# Nanobody mutations against an ArnR1-like winged helix-turn-helix domain

The target is an ArnR1-like winged helix-turn-helix domain-containing protein from Planctomyces sp. SH-PL14.

Target sequence: MATAERMNYDDFDLICCAADASKPLSAAELSASLRGVNLEPRGLIALQRLIRQGYIESVAEDQYRITGEGRKALA

Starting nanobody, numbered sequentially along the chain: QVQLQESGGGLVQAGGSLRLSCAGSGRTFSDDQMAWFRQAPGKEREFVSSISPSGDSSVYRDSVKGRFTIARDNAANAVYLQMNSLKPEDTAVYYCAAFSPSDQQLYWGQGTQVTVSS

A model of the two together, with the target as the first chain:
Amino acid sequence: MATAERMNYDDFDLICCAADASKPLSAAELSASLRGVNLEPRGLIALQRLIRQGYIESVAEDQYRITGEGRKALA
Amino acid sequence: QVQLQESGGGLVQAGGSLRLSCAGSGRTFSDDQMAWFRQAPGKEREFVSSISPSGDSSVYRDSVKGRFTIARDNAANAVYLQMNSLKPEDTAVYYCAAFSPSDQQLYWGQGTQVTVSS
Repeated sequence: MATAERMNYDDFDLICCAADASKPLSAAELSASLRGVNLEPRGLIALQRLIRQGYIESVAEDQYRITGEGRKALA
Repeated sequence: QVQLQESGGGLVQAGGSLRLSCAGSGRTFSDDQMAWFRQAPGKEREFVSSISPSGDSSVYRDSVKGRFTIARDNAANAVYLQMNSLKPEDTAVYYCAAFSPSDQQLYWGQGTQVTVSS
């Protein structure tokens, strides 16, 4: 459903990495793209925020990809 | 008027280096996430690198890690991309971008051509 949340710095980096991917990525793969291995909670929070905003979607269990709305945010 | 203007592109042989600059004007970009993207002919624009406002954190696409370094100078309202060990596959128009969380807006530069010959 619709959300009022705003995209922050982590969200921007994560959506850029998702847009660069040639296939859906796991939550672990997406969060690892954010500045080191010990940032997993931040990556998961950013992923959940991007899903609520409609910028990333789940296409299977633990498989995520950028949506058309997410690509528009990068246009 | 708000602008991001890239410079430093050109023709270079494989294995060579280039340093791109992106000068911001009309607005201070020091609170923005700054990024470089690139677009090769017939391909979609792709992410290259980003850097946090403080400069403490950076992200790179896998294919450029260890070869490219993003940096910023907030006093000059500028961001840079040092490109080493260049490959023909790096040939593209490189775009500077700024994401403002406060504005929820993405600003784009006009691009600078980088051509890597074999």

Every structure and binding outcome here comes from computation, not experiment.

## Variant 1

Is D32E+A35F+S50T predicted to hurt binding? Yes, severely. In the starting binder, CDR1's Asp32 only grazes target Tyr9, Ala35 rests against target Phe12, and CDR2's Ser50 hydrogen-bonds to target Asp13. Each replacement is larger, and the variant cannot be placed reliably. Crowding is a possible cause, so the starting design stays.

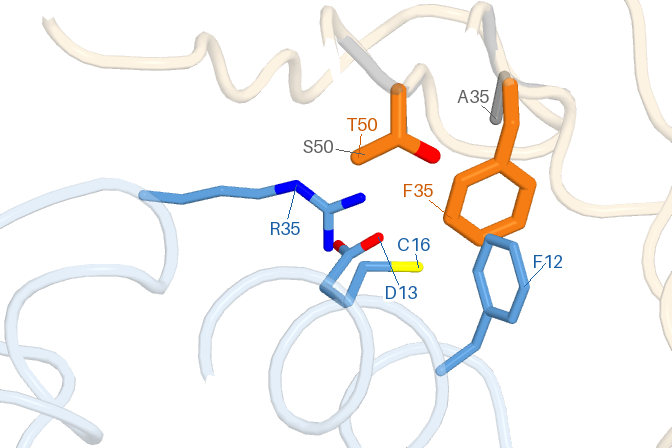
A35F and S50T near target Phe12 and Asp13, overlaid on the earlier pose, with old side chains gray, new ones orange and target residues blue. Dashes in these pictures mark polar contacts in a single prediction; the text counts only contacts that most of the models share.

## Variant 2

Would Q33E+S58T+F99L be preferred over the best design so far? No, its predicted binding is far poorer, with no dependable pose. Binder Gln33 hydrogen-bonds to target Asp13, which a glutamate could repel. In CDR3, leucine removes the ring that meets target Met7, Asn8 and Phe12. Binder Ser58 hardly reaches target Arg35.

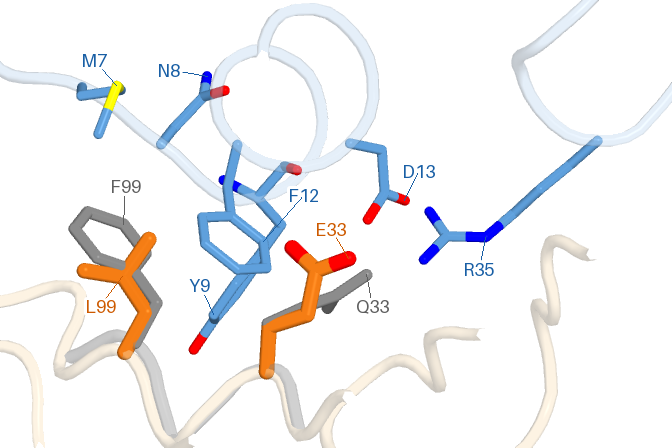
Q33E and F99L overlaid on the earlier pose, near target Met7, Phe12 and Asp13.

## Variant 3

Does F99W+S102N+L106I improve predicted binding? Yes. Binder Trp99 keeps phenylalanine's contacts with target Met7, Asn8 and Phe12 and also reaches Tyr9. Binder Asn102 retains the backbone hydrogen bond to target Arg6, Ile106 still lies against target Phe12 and Leu74, and framework Phe47 gains contact with target Asp20.

The broader ring may cover this aromatic patch better, although the mutations are not tested separately. All three carry forward in the new best design so far.

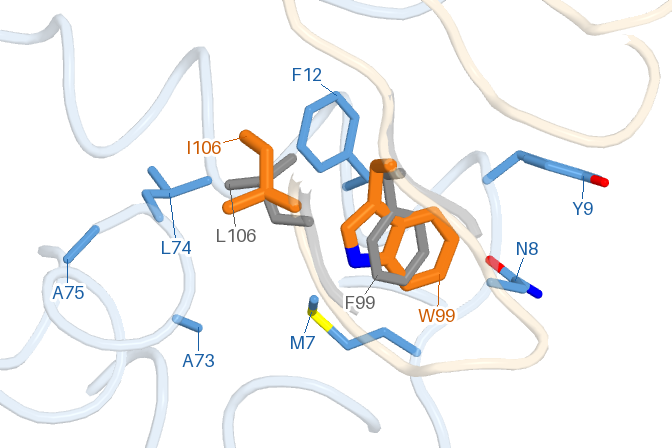
F99W and L106I beside target Met7, Tyr9, Phe12 and Leu74.

## Variant 4

Is S57Y+P101W+I106W a stronger binder than the best design so far? No, it is predicted to be much weaker. Binder Ser57 now hydrogen-bonds to target Arg35, while Pro101 touches target Tyr9 and bonds through the backbone to target Arg6. Bulky rings here and at 106 may not fit, and no convincing complex emerges.

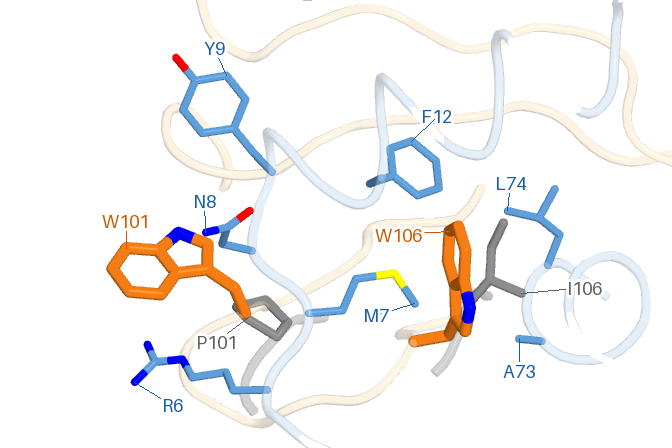
P101W and I106W with target Arg6, Tyr9, Phe12 and Leu74.

## Variant 5

Does S50R+W99I+Q104L hurt predicted binding? Yes, greatly, and the pose becomes uncertain. Arginine could in principle pair with target Asp13, but is far longer than the binder serine it replaces. Isoleucine gives up Trp99's broad face, and leucine lacks the amide of binder Gln104, which hydrogen-bonds to the backbone of target Met7.

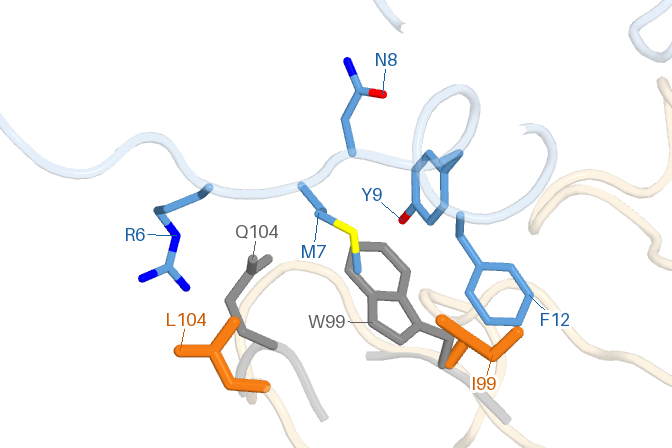
Q104L and W99I superimposed on the earlier pose, near target Arg6, Met7 and Phe12.

## Variant 6

Would Q33W+W99I+I106T be favored for engaging the target? No, the best design so far is predicted to bind far better. Binder positions 33, 99 and 106 all touch target Phe12, so these mutations remodel its surroundings together, also replacing the glutamine bonded to target Asp13. A tryptophan at 33 apparently cannot offset the other changes, and no reliable arrangement is found.

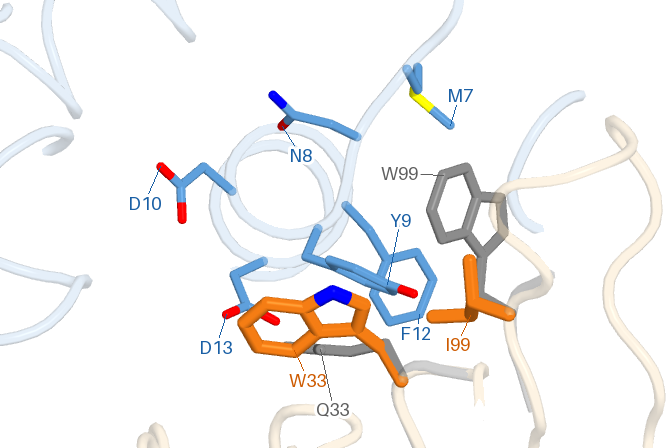
W99I and Q33W overlaid on the earlier pose, beside target Tyr9, Phe12 and Asp13.

## Variant 7

Does S50D+W99L+I106M improve binding in the model? No, it makes it much worse, leaving the binder's placement unresolved. Aspartate at binder position 50 would face target Asp13 with a like charge where serine offers a hydrogen bond. Leucine and methionine remain hydrophobic, but may cover target Phe12 less well than Trp99 and Ile106.

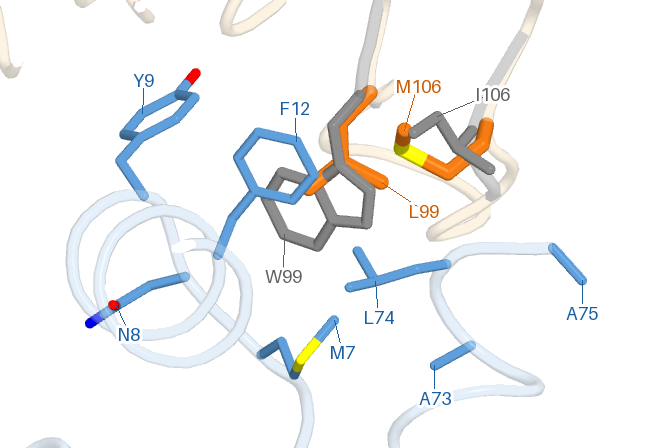
W99L and I106M laid onto the earlier pose, near target Tyr9, Phe12 and Leu74.

## Variant 8

Is S57K+V59K+I106K expected to bind more strongly than the best design so far? No, far more weakly, with no trustworthy pose. Lysine at binder position 57 could repel target Arg35. The other lysines put charge where binder Val59 meets target Asp13 and Leu34 and where Ile106 meets target Phe12 and Leu74, probably disturbing hydrophobic packing.

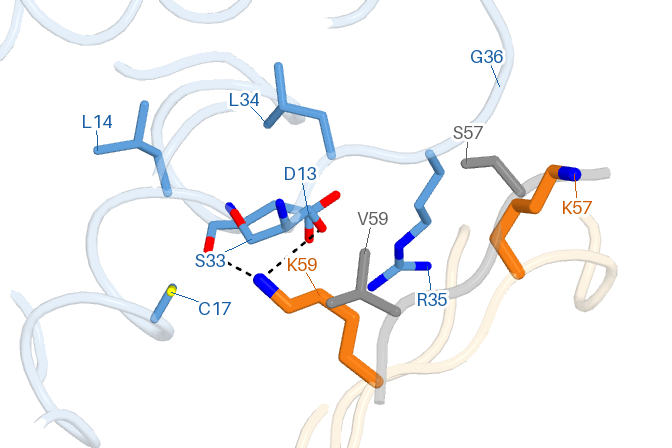
V59K and S57K near target Asp13, Leu34 and Arg35.

## Variant 9

Is D56S+W99S+N102S predicted to weaken binding? Yes, drastically, and the complex is poorly defined. Binder Asp56 has no persistent target contact, and serine at 102 already supports the backbone bond to target Arg6 in the starting design. That makes W99S the likeliest cause, since serine cannot span the target surface from Met7 to Phe12.

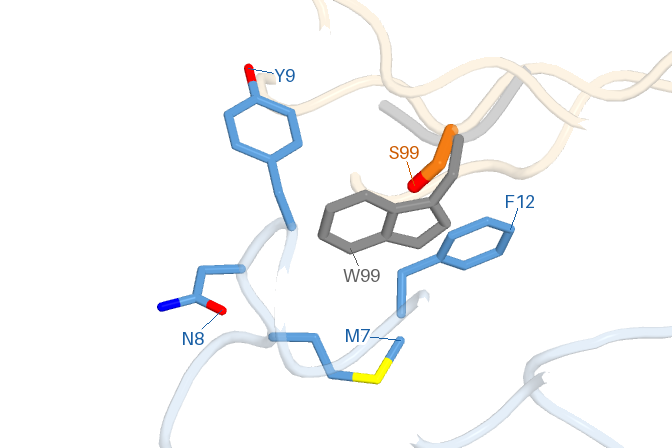
W99S superimposed on the earlier pose, facing target Met7, Asn8, Tyr9 and Phe12.

## Variant 10

Would D32Y+Q104D+I106M be preferred over the best design so far? No, predicted binding is poorer. Binder Tyr32 merely brushes target Tyr9, as aspartate does, and Met106 keeps target Phe12 and Leu74. Binder Asp104, however, loses glutamine's packing on target Arg6 and Met7 and its bond to the Met7 backbone, perhaps because it is shorter and lacks a side-chain hydrogen-bond donor. Binder Pro101 gains target Asn8, while Phe47 loses target Asp20.

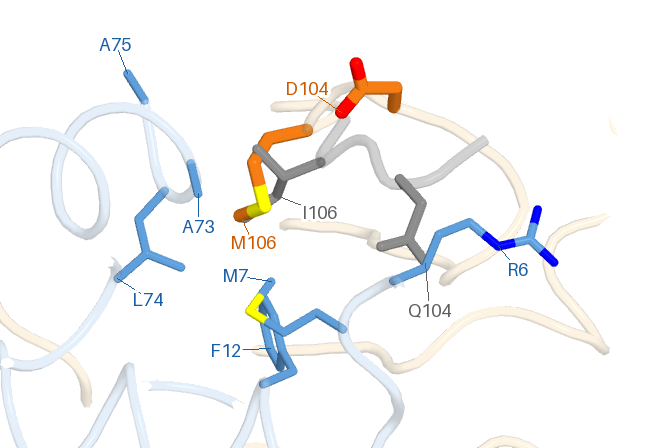
I106M and Q104D with target Arg6, Met7, Phe12 and Leu74.

## Variant 11

Does D56E+S57R+I106Q improve predicted binding? No, it falls sharply, and no clear pose remains. The mutation at binder position 56 is conservative and involves no steady contact. More plausibly, arginine at 57 repels target Arg35, or polar glutamine at 106 suits target Phe12 and Leu74 poorly.

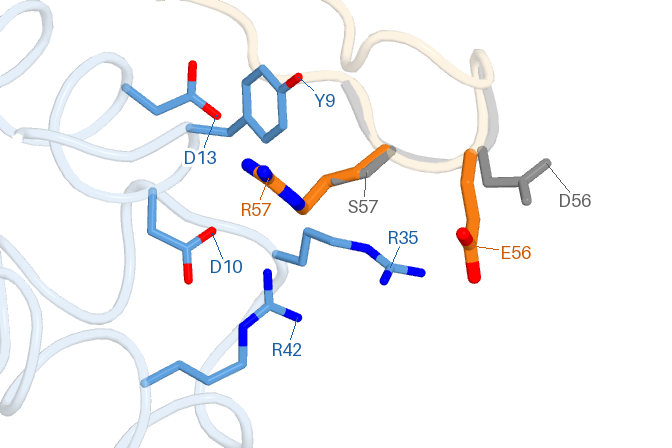
S57R and D56E overlaid on the earlier pose, near target Arg35 and Arg42.

## Variant 12

Is Q33R+W99F+N102S a stronger binder than the best design so far? No, it is computed to be much weaker. Binder Arg33 forms a salt bridge with target Asp13 and still touches Tyr9 and Phe12. Binder Ser102 keeps the backbone bond to target Arg6, but Phe99 loses target Tyr9 and Phe47 loses target Asp20. These changes do not readily explain so large a drop, but a new salt bridge evidently guarantees no gain.

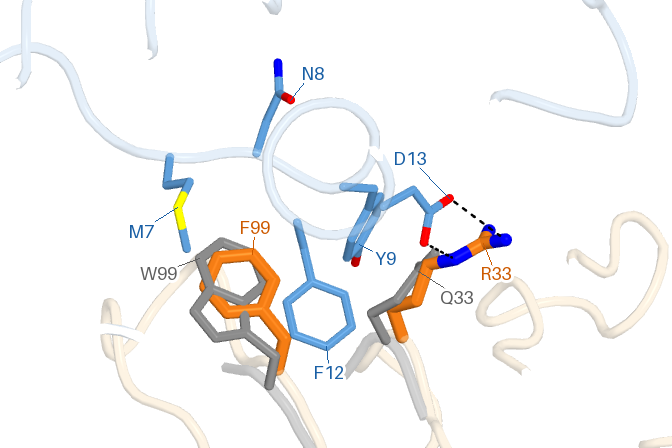
W99F and Q33R beside target Tyr9, Phe12 and Asp13.

## Variant 13

Does D32E+V59R+I106F hurt predicted binding? Yes, badly, and the binder has no dependable placement. Position 32 is peripheral, but binder Val59 and Ile106 are compact residues pressed against the target. Arginine may be too long beside target Asp13 and Leu34 despite its attractive charge, and phenylalanine may crowd target Phe12.

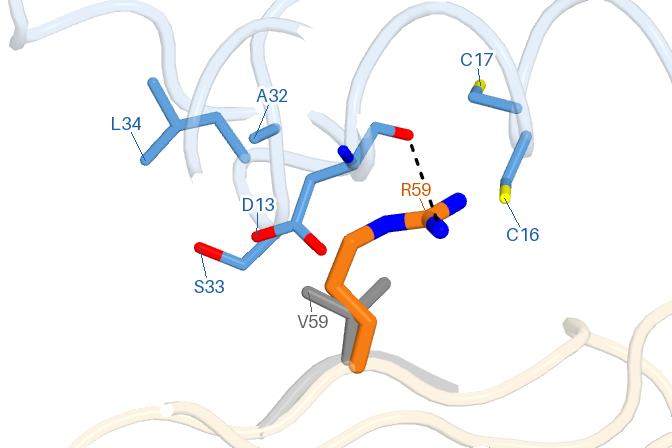
V59R near target Asp13, Cys17 and Leu34.

## Variant 14

Would S50H+W99S+Q104Y be favored over the best design so far? No, it is predicted to bind far worse, with an uncertain pose. Rings replace the binder's hydrogen-bonding partners for target Asp13 and the Met7 backbone, while the ring at 99 disappears. Aromatic surface elsewhere does not seem to make up for these losses.

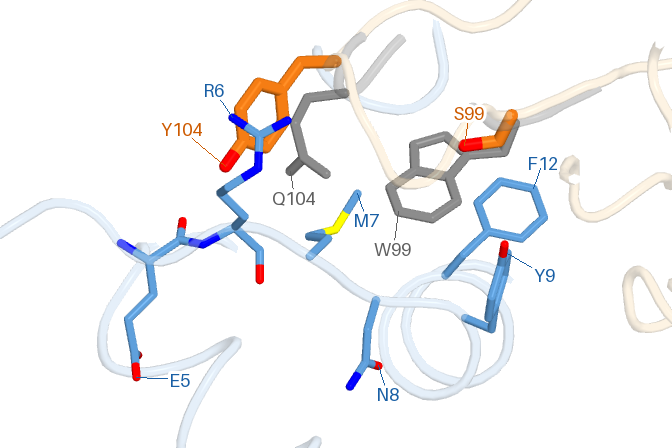
Q104Y and W99S laid onto the earlier pose, near target Arg6, Met7 and Phe12.

## Variant 15

Does D103P+Q104K+I106V improve modelled binding? No, it makes it far worse, and no credible complex results. Binder Asp103 only skims target Arg6, but proline could reshape CDR3. Lysine at 104 would put positive charge beside that arginine, and valine at 106 offers less surface to target Phe12 and Leu74.

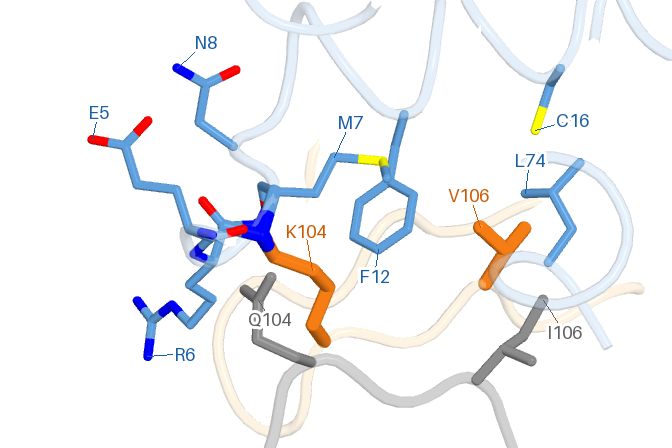
Q104K and I106V with target Arg6, Met7, Phe12 and Leu74.

## Variant 16

Is D32E+S57G+P101D predicted to bind more strongly than the best design so far? No, much more weakly, without a settled pose. Alongside the peripheral change at binder position 32, glycine strips away the side chain at 57 that meets target Arg35. Aspartate at 101 might attract target Arg6, but sacrifices proline's rigidity and its ring against target Tyr9.

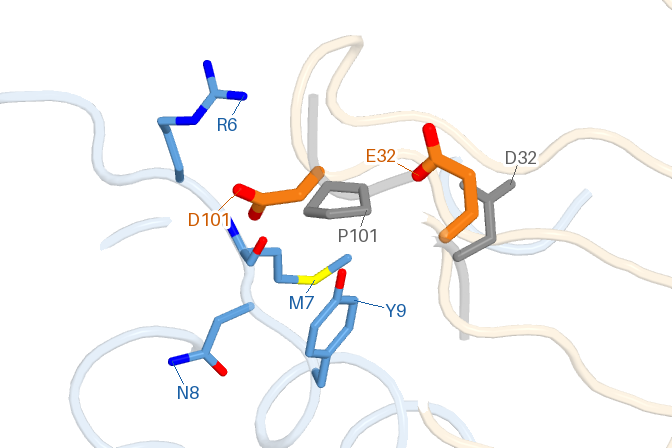
P101D and D32E near target Arg6, Asn8 and Tyr9.

## Variant 17

Is A35T+S50G+P101V expected to hurt binding? Yes, heavily, and the pose is again unreliable. Threonine adds bulk and polarity against target Phe12, and glycine removes the binder hydroxyl facing target Asp13. Valine is hydrophobic enough for target Tyr9, but may not hold CDR3 in shape as proline does.

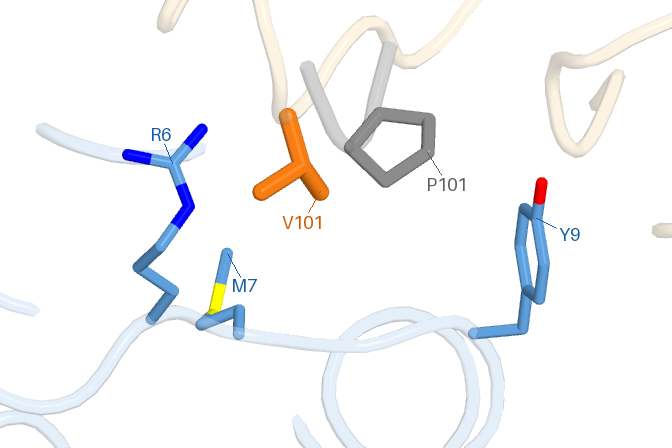
P101V overlaid on the earlier pose, beside target Arg6, Met7 and Tyr9.

## Variant 18

Would D31F+S57D+W99Y be preferred over the best design so far? No, it is predicted to bind less well. Binder Phe31 keeps the backbone hydrogen bond to target Tyr9, and Asp57 forms salt bridges with target Arg35 and Arg42. Binder Tyr99 bonds to the target's Met7 backbone and still touches Met7 and Phe12, but loses Asn8 and Tyr9, while Phe47 loses target Asp20. The reduced packing may outweigh the new polar contacts.

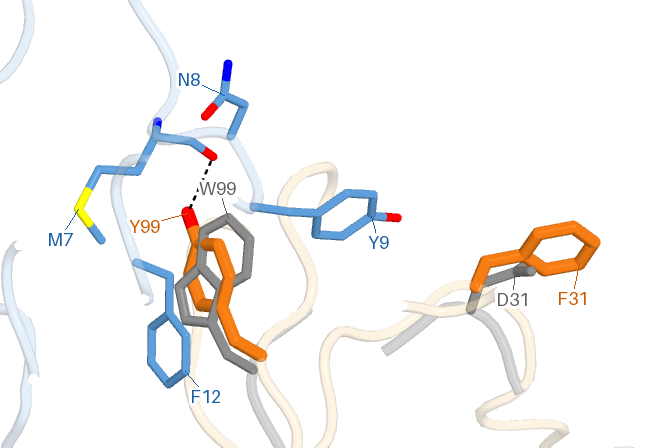
W99Y and D31F with target Met7, Asn8, Tyr9 and Phe12.

## Variant 19

Does D31G+D56Y+S57D improve predicted binding? Yes. Binder Asp57 replaces serine's hydrogen bond with salt bridges to target Arg35 and Arg42, this time with Trp99 retained. Binder Gly31 preserves the backbone bond to target Tyr9, Tyr56 makes no lasting contact, and framework Arg45 loses its bond to the backbone of target Leu74.

Charge pairing is a plausible source of the gain, but S57D also appears in the less favorable variant 18 and is never tested alone. All three mutations are kept.

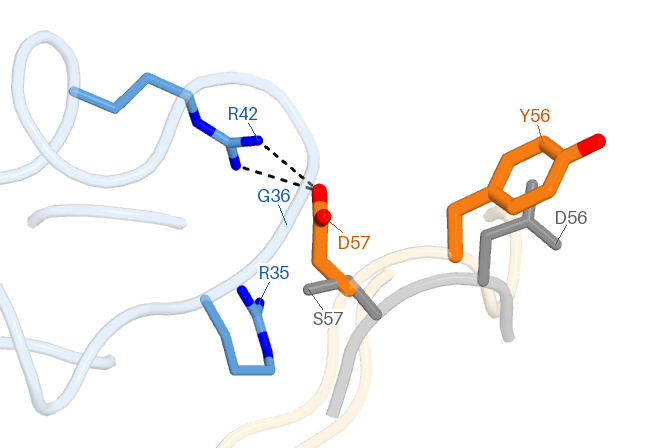
S57D and D56Y near target Arg35 and Arg42.

## The final design

Variant 19 is the best overall, carrying D31G+D56Y+S57D+F99W+S102N+L106I. It is predicted to bind better than the starting design, with moderate confidence in its interface.

Final sequence: QVQLQESGGGLVQAGGSLRLSCAGSGRTFSGDQMAWFRQAPGKEREFVSSISPSGYDSVYRDSVKGRFTIARDNAANAVYLQMNSLKPEDTAVYYCAAWSPNDQQIYWGQGTQVTVSS

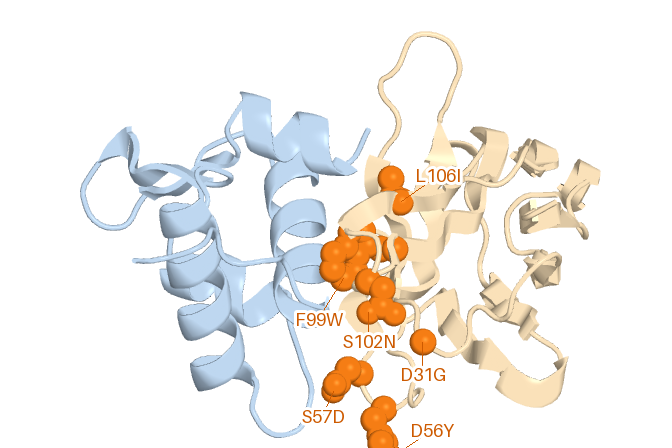
The whole final complex, with the target pale blue, the binder pale orange and side chains that differ from the start as orange spheres.

## What the predictions favor

The interface centers on target Tyr9 and Phe12. The predictions favor a broad tryptophan at binder position 99 spanning both, with Pro101 against Tyr9 and compact Ala35, Ile106 and framework Phe37 around Phe12. Along the target's Arg6 and Met7 loop, they favor backbone bonds from binder positions 101 and 102 and a glutamine at 104.

Target Asp13 is best served here by neutral hydrogen-bonding partners, binder Gln33 and Ser50, with Val59 alongside. Charge pairing appears suited to the edges, where binder Asp57 meets target Arg35 and Arg42, and binder Arg61 meets target Asp20, which Phe47 also touches.

The predictions argue against shrinking binder position 99, replacing Pro101, putting bulky or polar residues at 35 or 106, placing positive charge at 57, or bringing charged or large side chains against target Asp13. Because every variant combines mutations, each of these preferences is an inference about individual positions.